The target is a thioesterase superfamily protein from Oscillospiraceae.

Target sequence: MKLRPYSRRVYYYETDKMGIVHHSNYIRWFEEARVDLIEQAGLPFQLVEEEGLMTPVLSAECEYKLPFKFGDVFIVKAYIPDFGGARFSVTYEVYDQAGNLHCTGKTTHCFVDMDMRPVRIKKTHPHVYEVYDEICRSTEELYDE

Starting binder: DKIIDIYPKDGFLFFVFENEKGKKRSLSYYVGKDLDRKRLLEIMEEEKNMSYEEVKELVKKKEKELLEYMENR

Structure prediction before any mutation:
Amino acid sequence: MKLRPYSRRVYYYETDKMGIVHHSNYIRWFEEARVDLIEQAGLPFQLVEEEGLMTPVLSAECEYKLPFKFGDVFIVKAYIPDFGGARFSVTYEVYDQAGNLHCTGKTTHCFVDMDMRPVRIKKTHPHVYEVYDEICRSTEELYDE
Amino acid sequence: DKIIDIYPKDGFLFFVFENEKGKKRSLSYYVGKDLDRKRLLEIMEEEKNMSYEEVKELVKKKEKELLEYMENR
């Protein structure tokens, strides 16, 4: 796969009076990048939801290395290094435009039906299974260069 | 590392740690969006002195409990 990393400019409301991004906003950026990754791989969020699946977050962690400020552009590379058809993890690397690493993170997830019951998707949603499996297998080649 | 902040967001309780060099990291686990505020403050007070490693193990435990809850409903 050759995907593009998620990228946008920092919004004003994400910053404090000094223009520095509050660390809690990085978790939101992770969500944005995760949704973008899955959509680029062929699964628009709405399509997956219409098939009766959700992927709730079970935990989130973050390591903050360098701050972002209002007006900065951030770039998120999201990866799915572990996938087993019932659970998966997503890792995140957040860079500035100069290529400096500002933040790393990880979220953990499971697949659930609309009643929030865990499901194993290999048999029930083979198309969804195949997309997640391909992202996982493509980790070293997921993004250009 | 020591805890410098504990805060709720989107049903999660976040723990922010800082080391001697000022480097920060965070861990979180799910507590629920409808958790009573008094109970939330009690949890935060009970957990405010935990080490990074203690919270990391707590997160794993809470993840497992959440999964078991969802499976057994």
């Amino acid at each position: 796969m050759k995907l593009r990393p998620y990228s946008r400019r920092v919004y004003y409301y994400e910053t404090d009076k000094m223009g520095i991004v509050h660390h809690s906003n990085y978790i939101r950026w992770f969500e944005e990048a995760r949704v973008d990754l899955i959509e680029q791989a062929g699964l628009p969020f709405q399509l997956v939801e219409e098939e009766g699946l959700m992927t709730p977050v079970l935990s989130a962690e973050c390591e903050y290395k360098l701050p972002f400020k209002f007006g900065d552009v951030f770039i998120v590379k999201a990866y799915i290094p572990d996938f087993g058809g019932a659970r998966f993890s997503v890792t995140y690397e957040v860079y500035d435009q100069a290529g400096n690493l500002h933040c790393t993170g990880k979220t953990t997830h499971c697949f659930v039906d609309m009643d929030m019951r865990p499901v194993r998707i290999k048999k029930t949603h083979p198309h969804v299974y195949e997309v997640y499996d391909e992202i996982c297998r493509s980790t070293e080649e997921l993004y250009d260069e | 590392d020591k805890i410098i902040d504990i805060y709720p967001k989107d049903g999660f309780l976040f723990f922010v740690f800082e080391n001697e060099k000022g480097k920060k990291r965070s861990l979180s686990y799910y507590v629920g969006k409808d958790l009573d505020r008094k109970r939330l403050l009690e949890i935060m007070e009970e957990e405010k002195n935990m080490s990074y490693e203690e919270v990391k193990e707590l997160v794993k435990k809470k993840e497992k409990e959440l999964l078991e809850y969802m499976e057994n409903r």

Every structure here, and every gain, loss or tie in binding, is a computational estimate rather than a measurement.

The first step mutates the binder's Met70, which rests on target Pro118 from helix 2. Is M70F predicted to improve on the starting design, our reference? No, it is a step backward. The ring reaches target Pro56, Cys110 and Met116 as well as Pro118, so more contact need not mean a better fit.

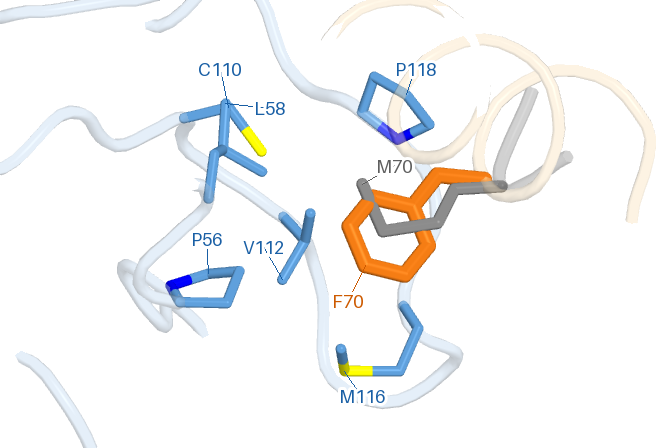
M70F amid target Pro56, Cys110, Met116 and Pro118, with the old side chain gray, the new one orange and target residues blue. Here and below, any dashes link polar atoms that lie close in one sampled model; the text follows the consensus of the predictions, so the two can differ.

Binder Lys24 pairs backbones with target Tyr64, Leu27 lies against Glu61, Val59 grazes Ser59, and Arg73 hydrogen-bonds to Asp115, Met116 and Arg117. Would K24I, L27K, V59T and R73Y together leave binding unaffected? No, predicted binding drops sharply. Lys27 gains a salt bridge to Glu61, but Tyr73 loses the hydrogen bonds and Thr59 makes no steady contact. No one mutation can be singled out.

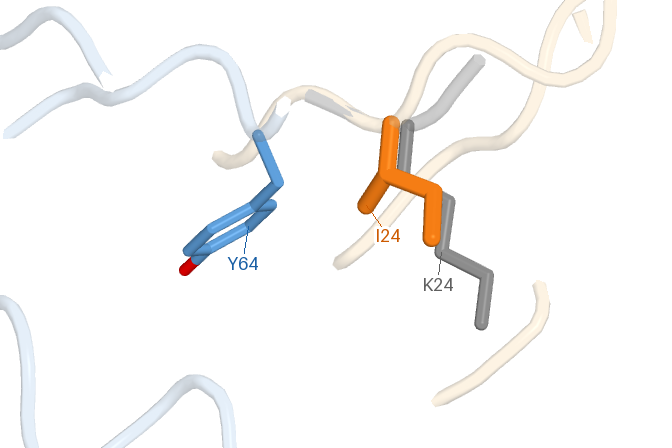
K24I beside target Tyr64.

Binder Lys9 touches target Ser24, Phe12 covers Val57 and Leu58, Val16 meets His23, and Glu63 hydrogen-bonds to Ser59 and Thr108. Do K9M, F12I, V16E and E63K make a stronger binder? No, it is predicted to be weaker. Met9 spreads onto Ile27 and Arg28 and Glu16 bonds to His23, but Ile12 loses Leu58 and Lys63 loses both hydrogen bonds, which may outweigh the gains.

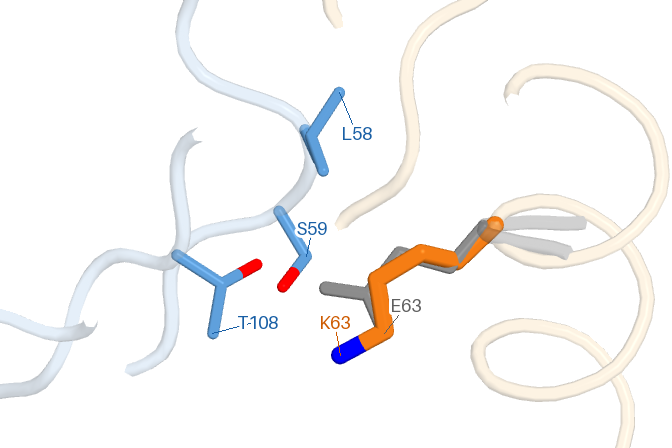
E63K near target Leu58, Ser59 and Thr108.

In binder helix 2, Tyr52 skims target Glu61, Leu66 and Leu67 sit on Leu58, and Glu71 touches Pro118. Is the Y52R, L66K, L67F, E71R variant an improvement? No, the prediction is far worse. Phe67 leaves Leu58 for Pro118, and Lys66 brings a charge alongside Leu58, plausibly spoiling a hydrophobic patch.

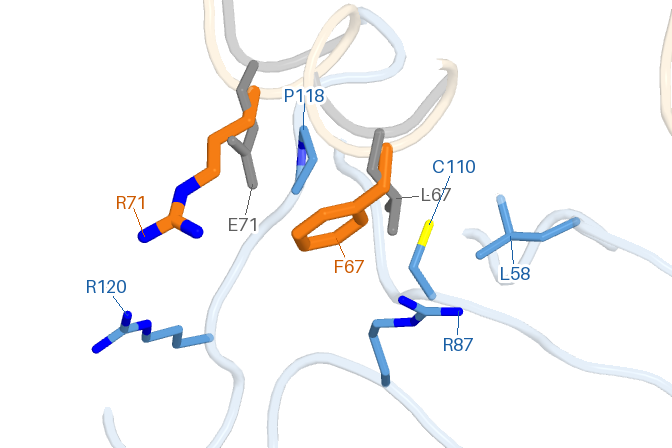
L67F and E71R around target Leu58, Arg87, Cys110 and Pro118.

In binder strand 3, Ser26 and Ser28 pair with the backbones of target Cys62 and Ala60, while Tyr30 brushes Leu58. On the helix, Leu67 contacts Leu58, Arg87 and Cys110. Would binding stay the same with S26Y, S28W, Y30I and L67E? No, it is expected to fall steeply, and no reliable pose emerges. Large rings replacing small serines may keep the strands apart, though Glu67 could also contribute.

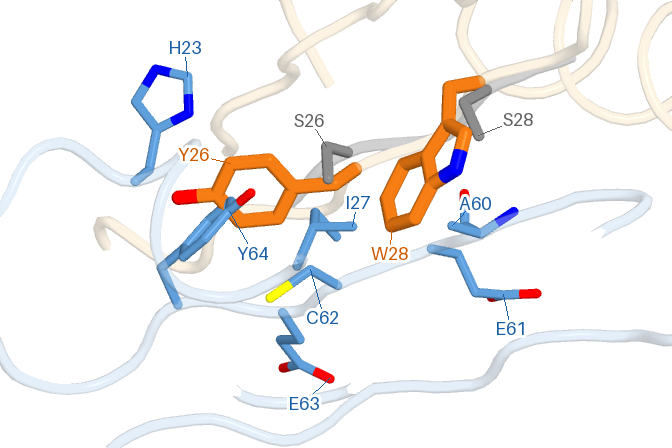
S26Y and S28W overlaid on the earlier design's pose, along target Ala60 to Tyr64.

Binder Asp5 has no steady partner, Lys23 grazes target Lys65, Lys24 pairs with Tyr64, and Glu63 bonds to Ser59 and Thr108. Do D5M, K23R, K24R and E63H strengthen binding? No, modelled binding is much weaker. Met5 reaches His23, but Arg23 sits near the like-charged Lys65 and His63 makes neither hydrogen bond, both possible costs.

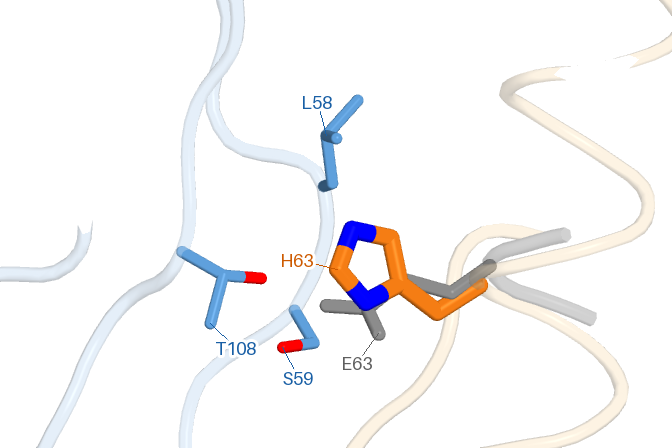
E63H near target Leu58, Ser59 and Thr108.

Now consider E63Q alone, which removes the charge from the binder's partner for target Ser59 and Thr108 while keeping its shape. Is it predicted to beat the reference? No, it falls behind. Gln63 keeps the Thr108 bond but loses Ser59, suggesting that a carboxylate serves this pair of hydroxyls better than an amide.

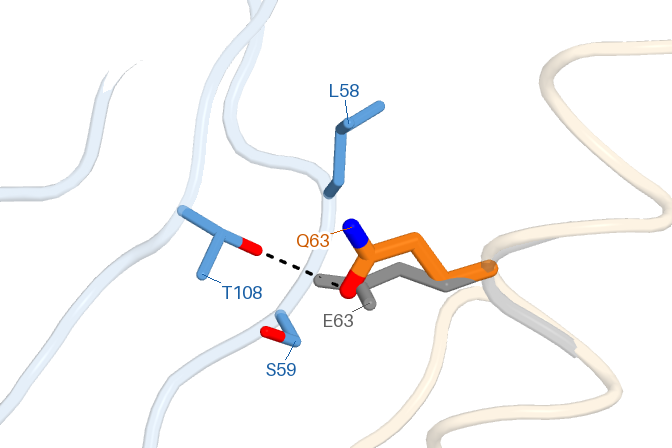
E63Q facing target Ser59 and Thr108.

Binder Ser28 hydrogen-bonds to the backbone of target Ala60. Is it true that S28P would make no difference? No, predicted binding drops greatly, and the pose becomes uncertain. Proline has neither a backbone NH nor a hydroxyl to donate, and probably disrupts the strand pairing.

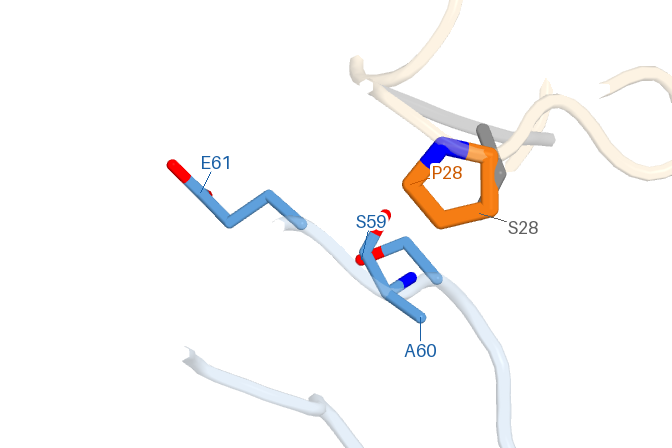
S28P overlaid on the earlier design's pose, beside target Ser59, Ala60 and Glu61.

Binder Leu27 lies between the two serines, against target Glu61. Is L27K by itself a stronger binder? No, it is predicted to be far weaker, with no dependable pose. The salt bridge seen earlier also came in a much poorer variant, so leucine's hydrophobic support of the strand may matter more than complementary charge.

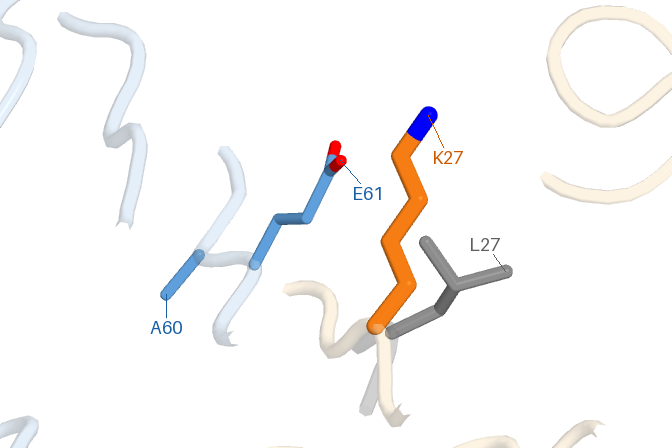
L27K near target Ala60 and Glu61.

Binder Phe12 covers target Val57 and Leu58, Lys24 lies against Tyr64, and Met70 and Glu71 share Pro118. Do F12Y, K24G, M70L and E71V improve on the reference? No, the computed result is worse. Tyr12 bonds to the Val57 backbone but leaves Leu58, and Gly24 retains only backbone pairing with Tyr64. Pro118 stays covered, so the lost packing elsewhere may be responsible.

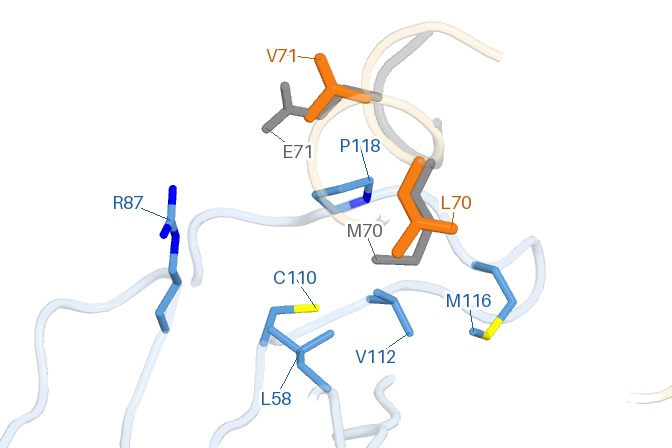
M70L and E71V near target Val112, Met116 and Pro118.

Besides bonding to target Ser59 and Thr108, binder Glu63 leans on Leu58. Would E63M leave binding unchanged? No, predicted binding drops. Met63 keeps only the Leu58 contact, which binder Leu66 loses. Like lysine, histidine and glutamine here, it fails to make both hydrogen bonds, the likely common shortcoming.

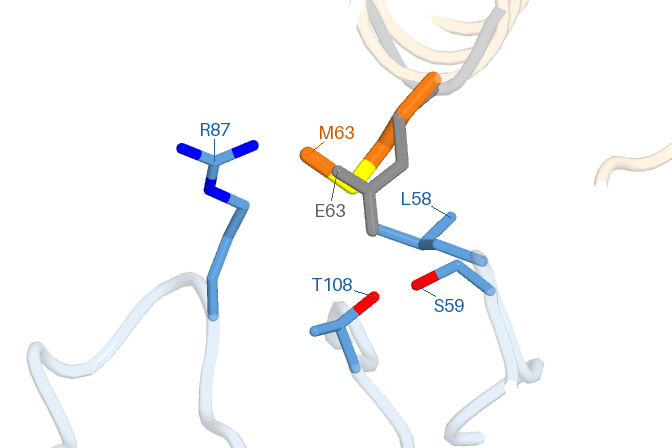
E63M among target Leu58, Ser59, Arg87 and Thr108.

Binder Asp5 lacks a stable contact, Ser28 pairs with target Ala60, and Met70 and Glu71 touch Pro118. Is the D5N, S28W, M70V, E71L variant stronger? No, it is computed to be much weaker and cannot be placed confidently. Both variants containing Trp28 behave this way, hinting at crowding, though neither isolates it.

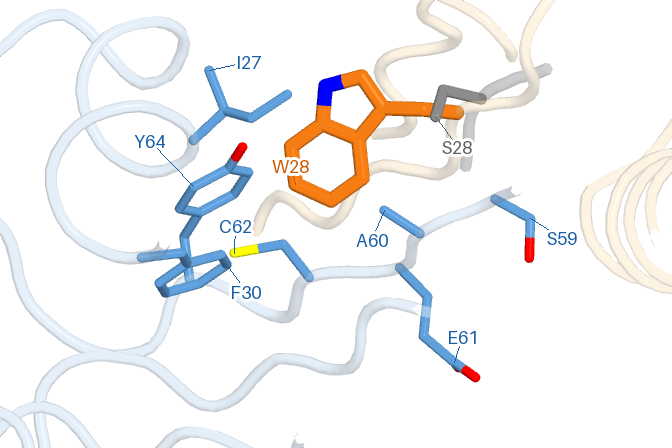
S28W near target Ile27, Phe30 and Ala60.

Binder Val59, in helix 2, only brushes target Ser59. Is V59N predicted to be an improvement? No, it is a large setback. Asn59 just grazes Ala60, so the contacts explain little. The binder's own packing may need a nonpolar residue here, which would also fit the earlier variant containing threonine.

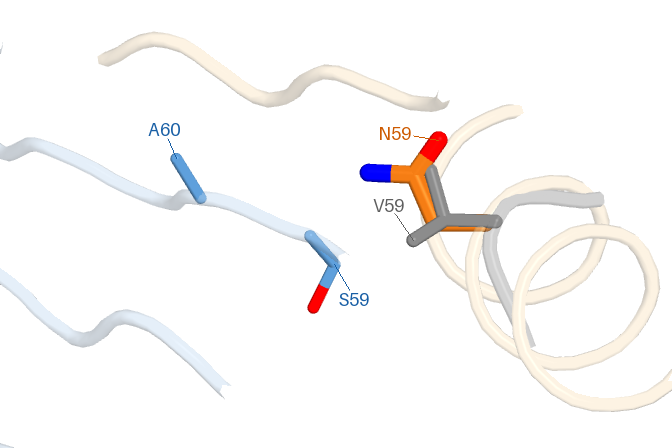
V59N near target Ser59 and Ala60.

Binder Val16, in strand 2, rests against target His23. Would V16I leave binding unaffected? No, predicted binding rises, and this variant becomes the reference. Ile16 still touches His23, while binder Tyr7 loses Ser24. The contacts do not explain the gain, but an extra carbon may fill the space better while keeping the branched shape that suits strands.

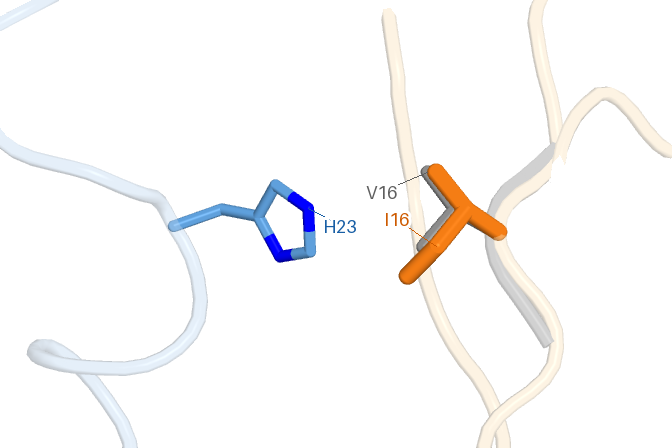
V16I against target His23.

In this reference, binder Phe12 covers target Val57 and Leu58, Ile16 meets His23, Arg25 lies along target Glu63, and Met70 touches Pro118. Do F12W, I16K, R25E and M70I give a stronger binder? No, the prediction is far weaker, without a trustworthy pose. Glu25 could repel target Glu63, and Lys16 puts a charge in a packing position, but the causes cannot be separated.

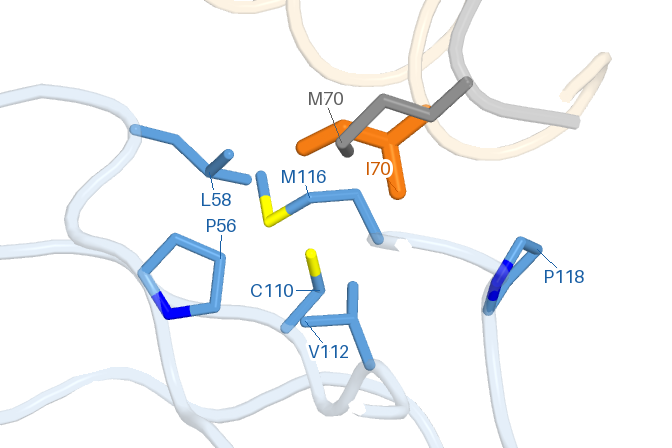
M70I near target Pro56, Met116 and Pro118.

Binder Lys24 lies against target Tyr64, Tyr30 skims Leu58, Leu67 contacts Leu58, Arg87 and Cys110, and Glu71 now only grazes Pro118. Are K24Q, Y30R, L67I and E71R predicted to improve on the reference? Yes, and all four are carried forward. Gln24 bonds to His23 while keeping backbone pairing with Tyr64. Arg30 pairs with the Leu58 backbone and bonds to that of Val57, Ile67 keeps Leu58 and Arg87, and Arg71 settles on Pro118. Binder Met70 gains Val112, though Phe12 loses Leu58 and Ser26 loses one bond to Cys62. The longer strand pairing may explain the gain, but no mutation is isolated.

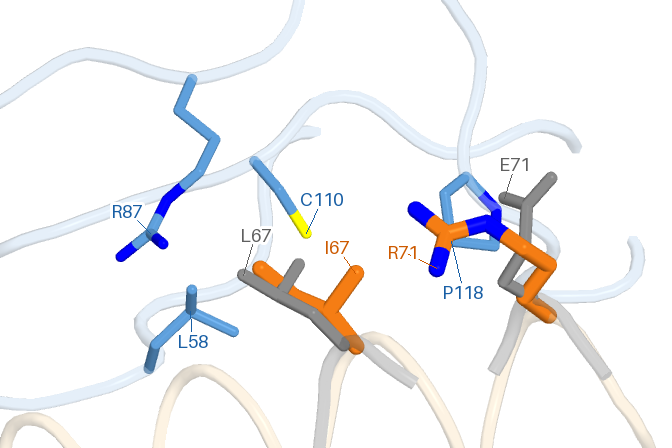
L67I and E71R around target Leu58, Arg87, Cys110 and Pro118.

The best design overall carries V16I, K24Q, Y30R, L67I and E71R. It is predicted to bind better than the start, with a confidently modelled interface.

Final binder: DKIIDIYPKDGFLFFIFENEKGKQRSLSYRVGKDLDRKRLLEIMEEEKNMSYEEVKELVKKKEKELIEYMRNR

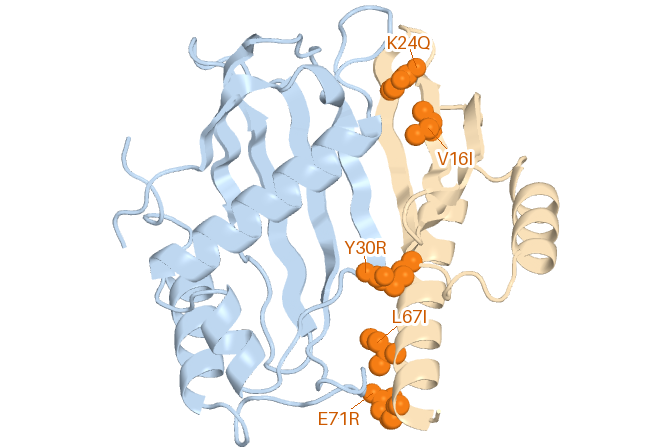
The final complex, with the target pale blue, the binder pale orange and the mutated side chains as orange spheres.

For this target, the predictions favor a binder strand whose positions 24, 26, 28 and 30 pair with target Tyr64, Cys62, Ala60 and Leu58. They favor small serines at 26 and 28 and leucine at 27, with glutamine at 24 and arginine at 30 adding hydrogen bonds in the best design. On the helix, glutamate at 63 bonds to target Ser59 and Thr108 and, in the final model, forms a salt bridge with Arg87. Aliphatic side chains at 66 and 67 cover target Leu58, methionine at 70 meets Val112, Met116 and Pro118, and arginine at 73 holds the neighboring loop's backbone. Isoleucine at 16 suits target His23.

The predictions disfavor proline at 28, lysine at 27, asparagine at 59, phenylalanine at 70 and replacements for the glutamate at 63. Bulky rings at 26 and 28 also look unfavorable, although they appear only alongside other mutations.